# Side-chain swaps in a minibinder against GemA

A helical lysine, held by binder backbone hydrogen bonds and flanked by methionines, marked the binding site on regulatory protein GemA from Enterobacterales. All complexes were modelled, and all binding outcomes were predicted from them rather than measured.

Target sequence: MKCNLIRIVHTGKSRLGWDDDTYRDVLARLTGKRSASDCSATELEKVVTYMRTVGFAPTASYGRRPRVATGRKGMLSKIEALLAEAGRPWDYLDGIVERMLGEKKPVEWLNDDQVRKLMQMLIVDAKRHGRL

Starting 73-residue minibinder: QTAMERQLELSEIDPERGYRGALAVFSAFFNGPLSAEEAYYQDDEYYPPAVEMMIEDYFDIRDRYEAWRAANQ

This is the structural model for those sequences.
Amino acid sequence: MKCNLIRIVHTGKSRLGWDDDTYRDVLARLTGKRSASDCSATELEKVVTYMRTVGFAPTASYGRRPRVATGRKGMLSKIEALLAEAGRPWDYLDGIVERMLGEKKPVEWLNDDQVRKLMQMLIVDAKRHGRL
Amino acid sequence: QTAMERQLELSEIDPERGYRGALAVFSAFFNGPLSAEEAYYQDDEYYPPAVEMMIEDYFDIRDRYEAWRAANQ
Repeated sequence: MKCNLIRIVHTGKSRLGWDDDTYRDVLARLTGKRSASDCSATELEKVVTYMRTVGFAPTASYGRRPRVATGRKGMLSKIEALLAEAGRPWDYLDGIVERMLGEKKPVEWLNDDQVRKLMQMLIVDAKRHGRL
Repeated sequence: QTAMERQLELSEIDPERGYRGALAVFSAFFNGPLSAEEAYYQDDEYYPPAVEMMIEDYFDIRDRYEAWRAANQ
């Protein structure tokens, strides 16, 4: 959970074009800390929320077109990006899978069609909330 | 009218039953085969508009159910 939030914060810094001094000053203002690794998950959520208000927007990344299939590794990377854009941990997926299957099952144990459908669900969620 | 659309209508009068039905419909989709169109293009991000509509309806039903639960705590 916290590791994903740290990734989001660093992505936001890069996408917003912040130099290190700007990033550290914002982090200190919002959390009292100068390193994301020193922040709690709640503090990191505040930073991500602030970044979104100042222009950290997701990039549109899909549409109907023929292309080469990306495979499972590619789908998992896109799922990770969608979770990161939404500020959600990998544990969020475990809840979805459990609701859909009625049992706990690691994402690694899903078949490729199920992983694809999980990705499609996250894409629709992103669209309905303006992250795409 | 699709199965998920029927659950959307039900959720307007009975949010809990609508949500349980929506979960059943979505679970069948999750475990079912890809459409022929999806399989043909081999585009892992592509999905037919009908799939998008079904997923949108699922989220609307879930959100309605969660709001109903919160209001009845």

That lysine, target K117, met the end of binder helix 2, while helix 4 covered target M121 and V124. Below, residues belong to the binder unless assigned to the target. Each mutant was built on and compared with the current lead, initially the starting design.

## 1. D43I

Against the target, the D43I mutant was predicted to perform far worse than the current lead. The backbone of loop residue D43 had hydrogen-bonded to target R116, whereas the mutant could not be placed reliably. Branched, nonpolar isoleucine may have disfavored the loop shape supporting that bond.

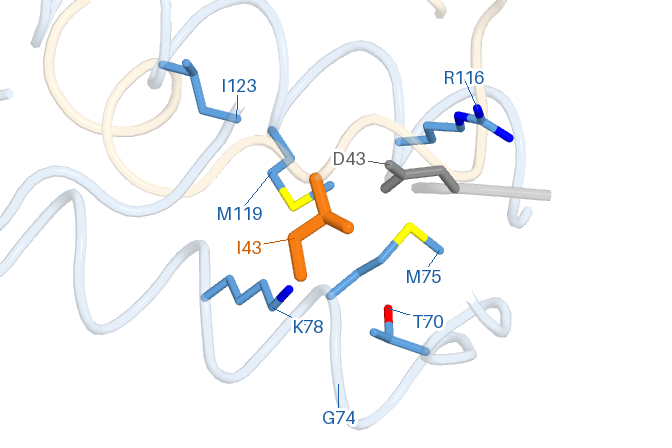
D43I overlaid on the earlier pose near target M75, K78 and R116, with the old side chain gray, the new orange and target residues blue. In every panel, a dashed line is a polar contact in that particular model; the text goes by what most predictions agree on, which may be fewer bonds.

## 2. S27L+F59Y

With S27L+F59Y, predicted binding went down sharply. S27 in helix 2 had hydrogen-bonded to the target M100 backbone, and F59 in helix 4 had covered target M121, V124, D125 and R128. No dependable complex emerged. Removing the serine hydroxyl or burying a tyrosine hydroxyl could each have been responsible.

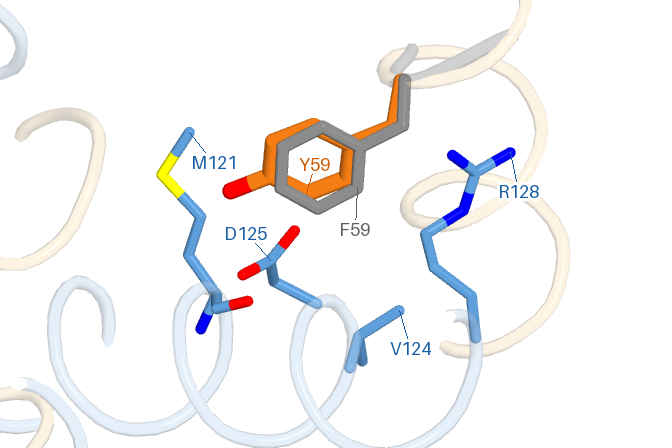
F59Y overlaid on the earlier pose, with target M121, V124, D125 and R128.

## 3. Y47I

Consider Y47I, which tended to improve modelled binding. This loop position kept target Q120 and I123 but released target V124; the binder resettled, and F30 reached target L118. A compact hydrophobe perhaps allowed closer seating. The swap was carried forward.

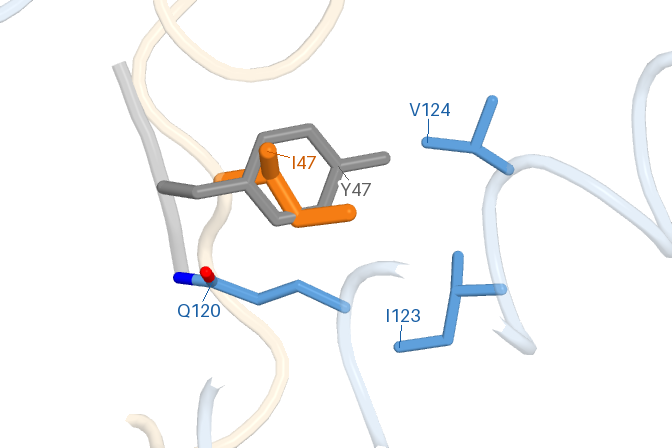
Y47I with target Q120, I123 and V124, the old binder overlaid on the new pose.

## 4. F29W

F29W, when placed in the current lead, left predicted binding about where it was. Either helix 2 residue lay against target K117 and bonded to it through the backbone. F30 gained contact with that lysine, while E56 lost its backbone bond to target R128. The lead kept F29.

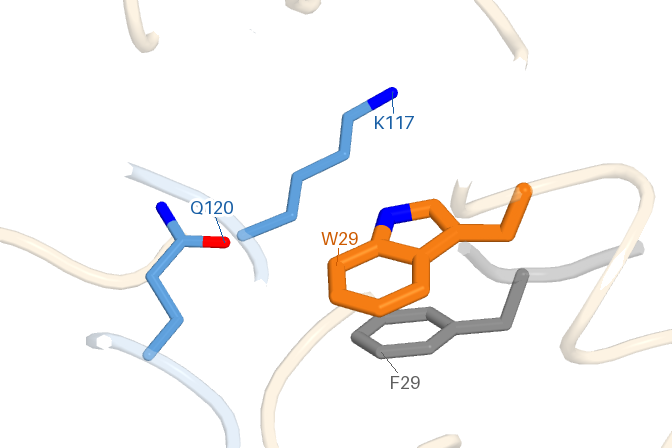
F29W beside target K117 and Q120.

## 5. D44P

Taken alone, D44P was expected to bind about as tightly as the current lead. Loop residue D44 had touched target A69 and M75. Proline contacted target M75 and R116, with a backbone bond to the latter, but L34 left that arginine. These changes possibly cancelled, and D44 stayed.

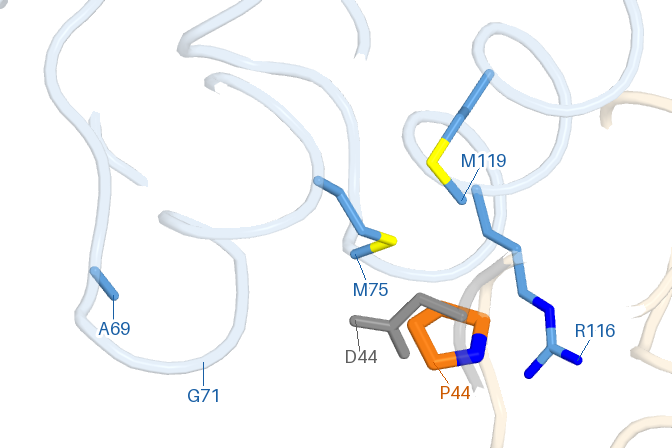
D44P among target A69, M75 and R116.

## 6. P33G

P33G appeared to have little effect on computed binding and was not retained. The loop proline had only grazed target K117. Glycine made a backbone hydrogen bond there, perhaps offset by loss of the Y46 backbone bond to target Q120.

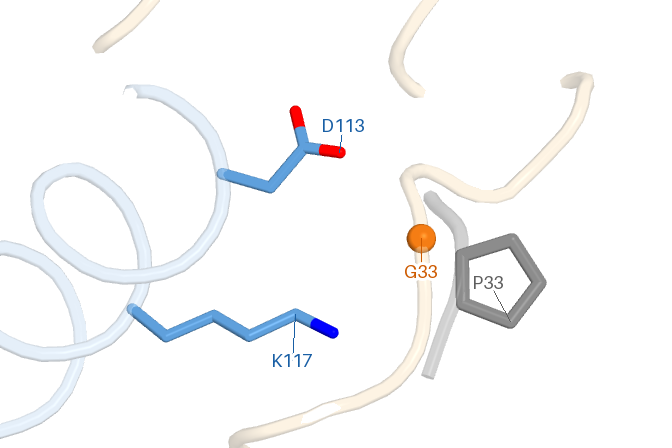
P33G near target D113 and K117, the old binder overlaid on the new pose.

## 7. Q42L

Against the target, Q42L was predicted to perform on par with the current lead, which stood. Loop contact with target V68 faded, and Y46 lost its backbone bond to target Q120, suggesting that neither was essential.

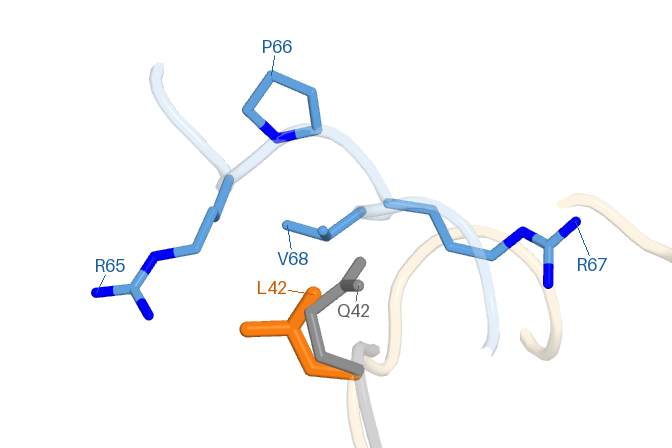
Q42L near target R67 and V68, the old binder overlaid on the new pose.

## 8. Y40L

With Y40L, predicted binding stayed put, as did the lead. Neither side chain at this helix 3 position touched GemA consistently, which probably made the ring dispensable.

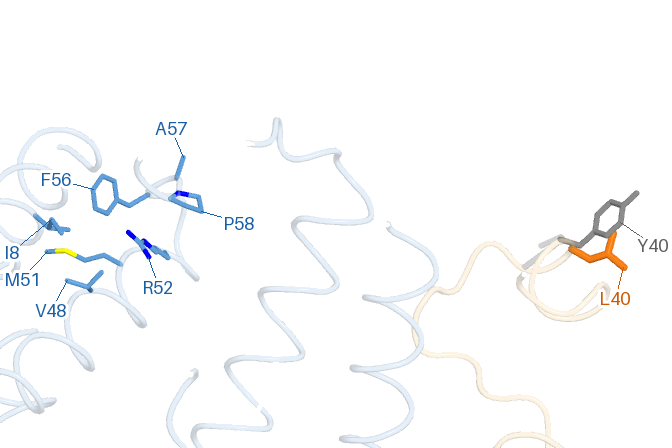
Y40L with target V48, M51, R52 and F56.

## 9. E37M

Consider E37M, which tended to leave modelled binding alone. Neither glutamate nor methionine made lasting target contact from helix 3, so the added hydrophobic surface apparently found no partner. E37 remained.

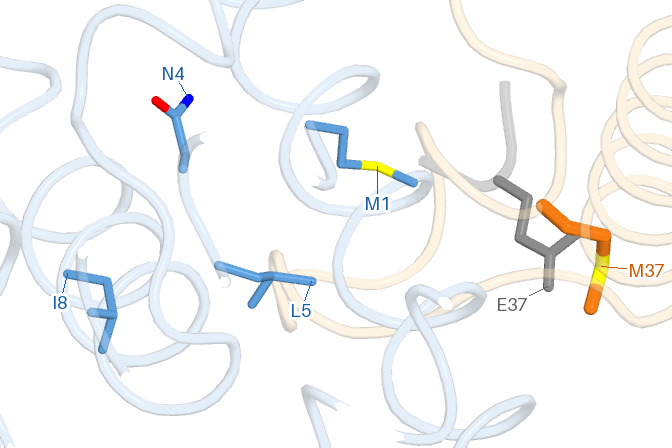
E37M with target M1, N4, L5 and I8.

## 10. E45G

E45G, when placed in the current lead, left predicted binding essentially unchanged and was not kept. Loop residue E45 had salt-bridged target K78 and leaned on target M119 and I123; glycine retained little of this. Y41 gained a backbone bond to target R116, while D43 and Y46 lost their backbone bonds to GemA. The contacts did not readily explain this tolerance.

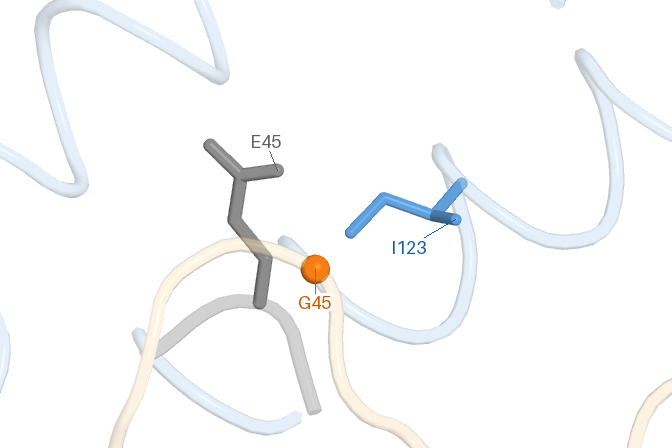
E45G near target I123, the old binder overlaid on the new pose.

## 11. D43N+E56Y

The D43N+E56Y mutant was expected to bind far less tightly than the current lead, and its placement was uncertain. The D43 backbone had bonded to target R116, while E56 in helix 4 had touched target V124 and salt-bridged target R128. Removing acids near arginines plausibly hurt, though neither swap was isolated.

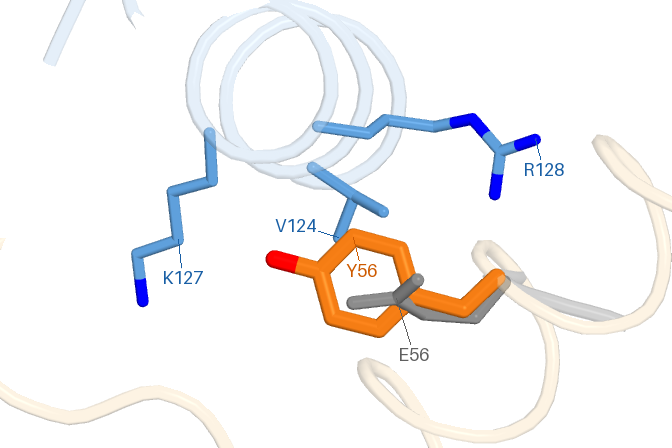
E56Y overlaid on the earlier pose, with target V124, K127 and R128.

## 12. I47R

I47R appeared to impair computed binding severely. Isoleucine had rested against target Q120 and I123, whereas arginine yielded no credible arrangement. Together with the earlier tyrosine, this suggested a preference for a compact, nonpolar residue.

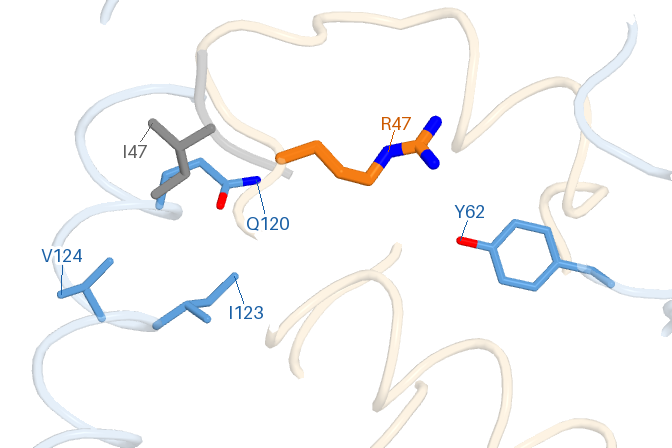
I47R among target Y62, Q120, I123 and V124.

## 13. P49Y

Against the target, P49Y was predicted to match the current lead, which was retained. Although the binder moved, neither residue at the start of helix 4 engaged GemA steadily.

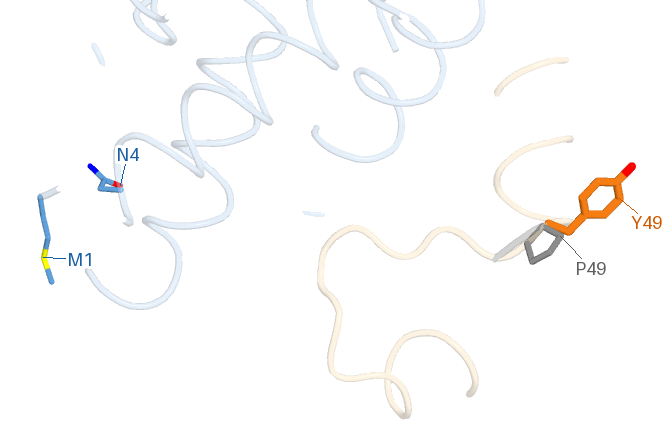
P49Y with target M1 and N4.

## 14. F26M

With F26M, predicted binding went up, and the swap joined the lead. Both helix 2 residues nestled against target M100 and M121, so contact partners alone did not explain the gain. Flexible methionine may have fitted these methionines better than a rigid ring as the binder adjusted.

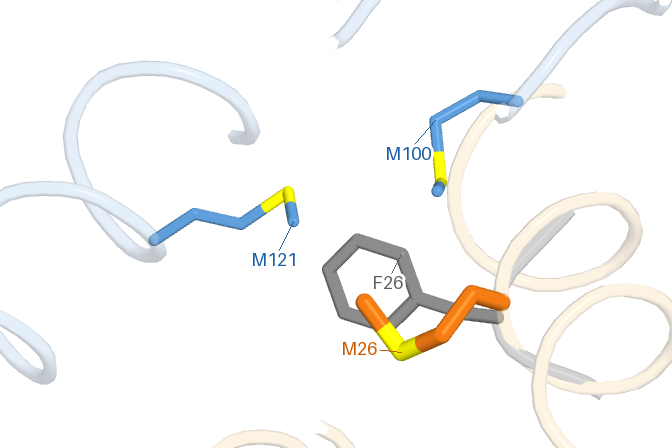
F26M beside target M100 and M121.

## 15. F29W+N31Q

Consider F29W+N31Q, which tended to improve modelled binding. W29 kept its hold on target K117 and extended to target M121. Position 31, also in helix 2, traded a hydrogen bond to target Q114 for packing against target L101.

Broader nonpolar coverage may have helped. Because F29W had been neutral in an earlier lead, the gain could have reflected N31Q, the pairing or the presence of M26. Both swaps were carried forward.

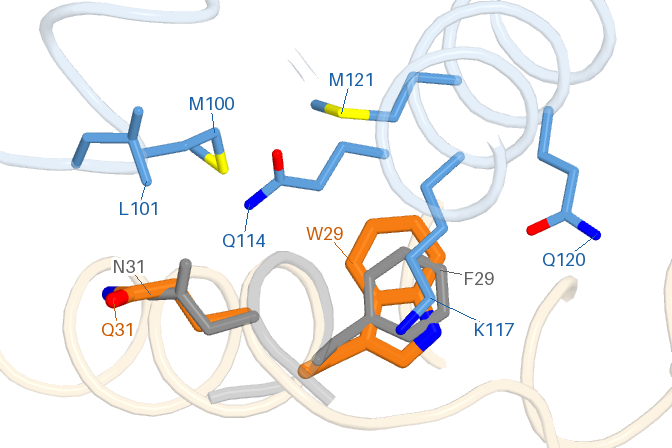
F29W+N31Q with target L101, Q114, K117 and M121.

## 16. D44Y+I55Q

D44Y+I55Q, when placed in the current lead, left predicted binding about level. Tyrosine gave up the salt bridge that D44 now made with target K78 but reached target T70. In helix 4, Q55 kept target M121 and V124 while releasing target Q120. Renewed bonds from E56 to target R128 perhaps compensated. Neither swap was kept.

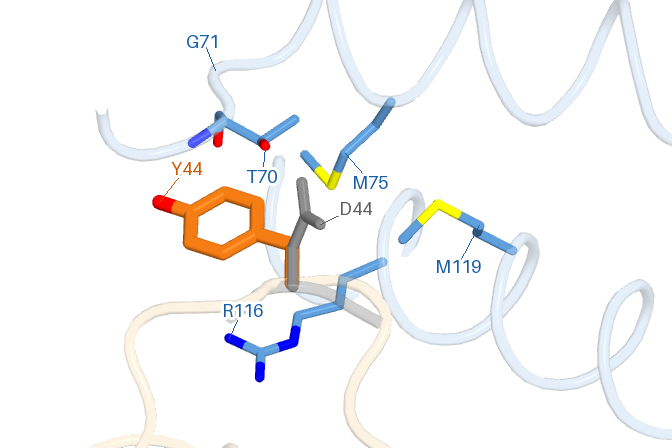
D44Y near target T70, M75 and R116, the old binder overlaid on the new pose.

## 17. M26L+W29Y

The M26L+W29Y mutant was expected to bind less tightly than the current lead. L26 still touched target M100 and M121, while Y29 lost target M121 and hydrogen-bonded to target Q120. The smaller ring, leucine's branching or both may have loosened the fit.

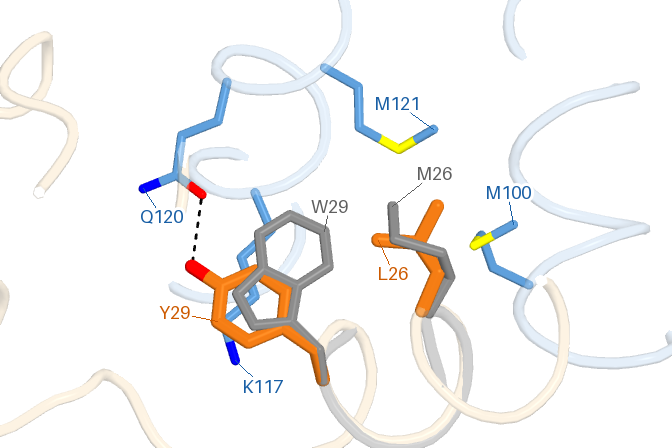
M26L+W29Y with target M100, K117, Q120 and M121, the old binder overlaid on the new pose.

## 18. M53R

M53R appeared to have no clear effect on computed binding and was set aside. Neither residue at this helix 4 position maintained target contact, so the added charge probably faced solvent.

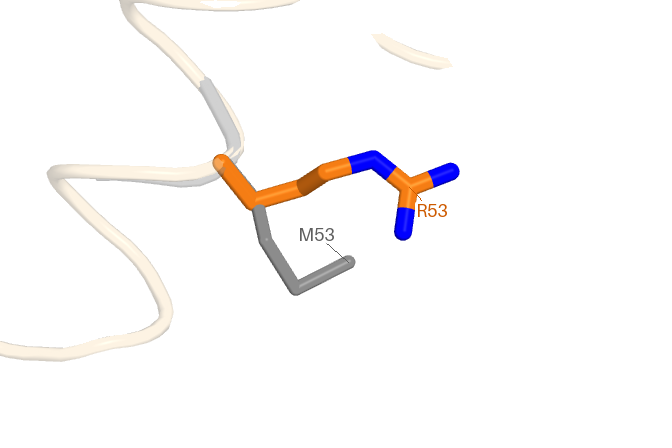
M53R, the old binder overlaid on the new pose, with no target residue near enough to draw.

## 19. F30D+P48T

Against the target, F30D+P48T was predicted to perform far worse than the current lead. F30 had projected from helix 2 among target M100, L101, L110, Q114, K117 and L118, whereas loop residue P48 merely brushed target Q120. Neither replacement held contact, and W29, Q31 and G32 lost interactions as the binder moved. Charge at a hydrophobic pocket was a plausible cause, although the swaps were not separated.

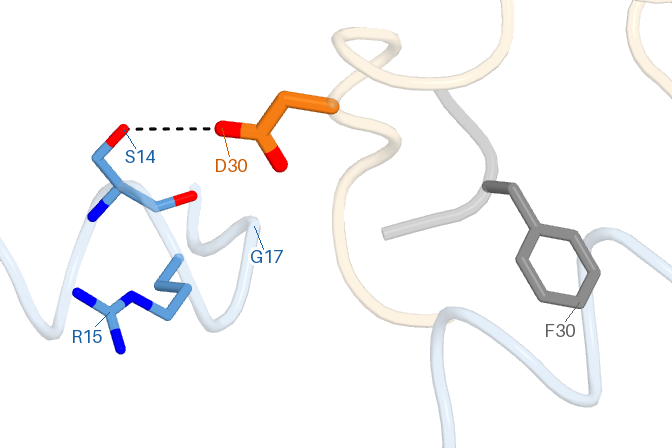
F30D with target S14, R15 and G17, the old binder overlaid on the new pose.

## Final design and site preferences

The best design, F26M+F29W+N31Q+Y47I, was predicted to bind far better than the start, with a confidently modelled interface.

Final sequence: QTAMERQLELSEIDPERGYRGALAVMSAWFQGPLSAEEAYYQDDEYIPPAVEMMIEDYFDIRDRYEAWRAANQ

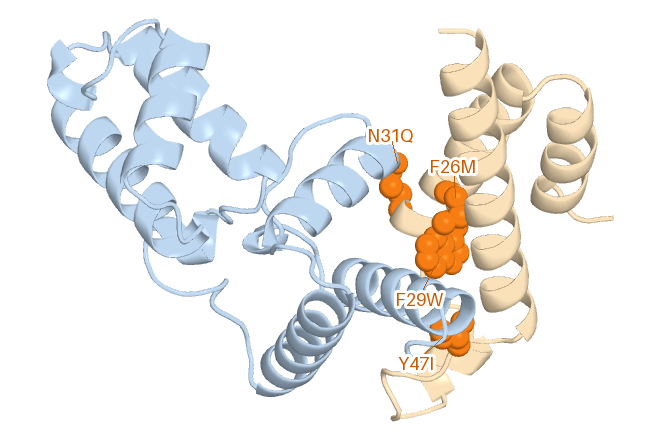
The final complex, with GemA pale blue, the binder pale orange and side chains differing from the start as orange spheres.

The predictions favored a hydrophobic helix 2 face over target M100, L101, L118 and M121: flexible methionine at 26, phenylalanine retained at 30, and W29 paired with Q31. Compact isoleucine at 47 suited target I123, while F59 covered target M121 and V124.

Around this core, the favored design offered backbone hydrogen bonds to target R116 and K117, the S27 hydroxyl to the target M100 backbone, and acidic E52, D60 and D63 to target K127 and R128. Positions 33, 37, 40, 42, 44, 45, 49 and 53 tolerated the single swaps tried, without gain.

The predictions argued against isoleucine at 43 and arginine at 47. On evidence from paired swaps only, they also discouraged charge at 30, losing the acids at 43 and 56 together, S27L+F59Y and M26L+W29Y.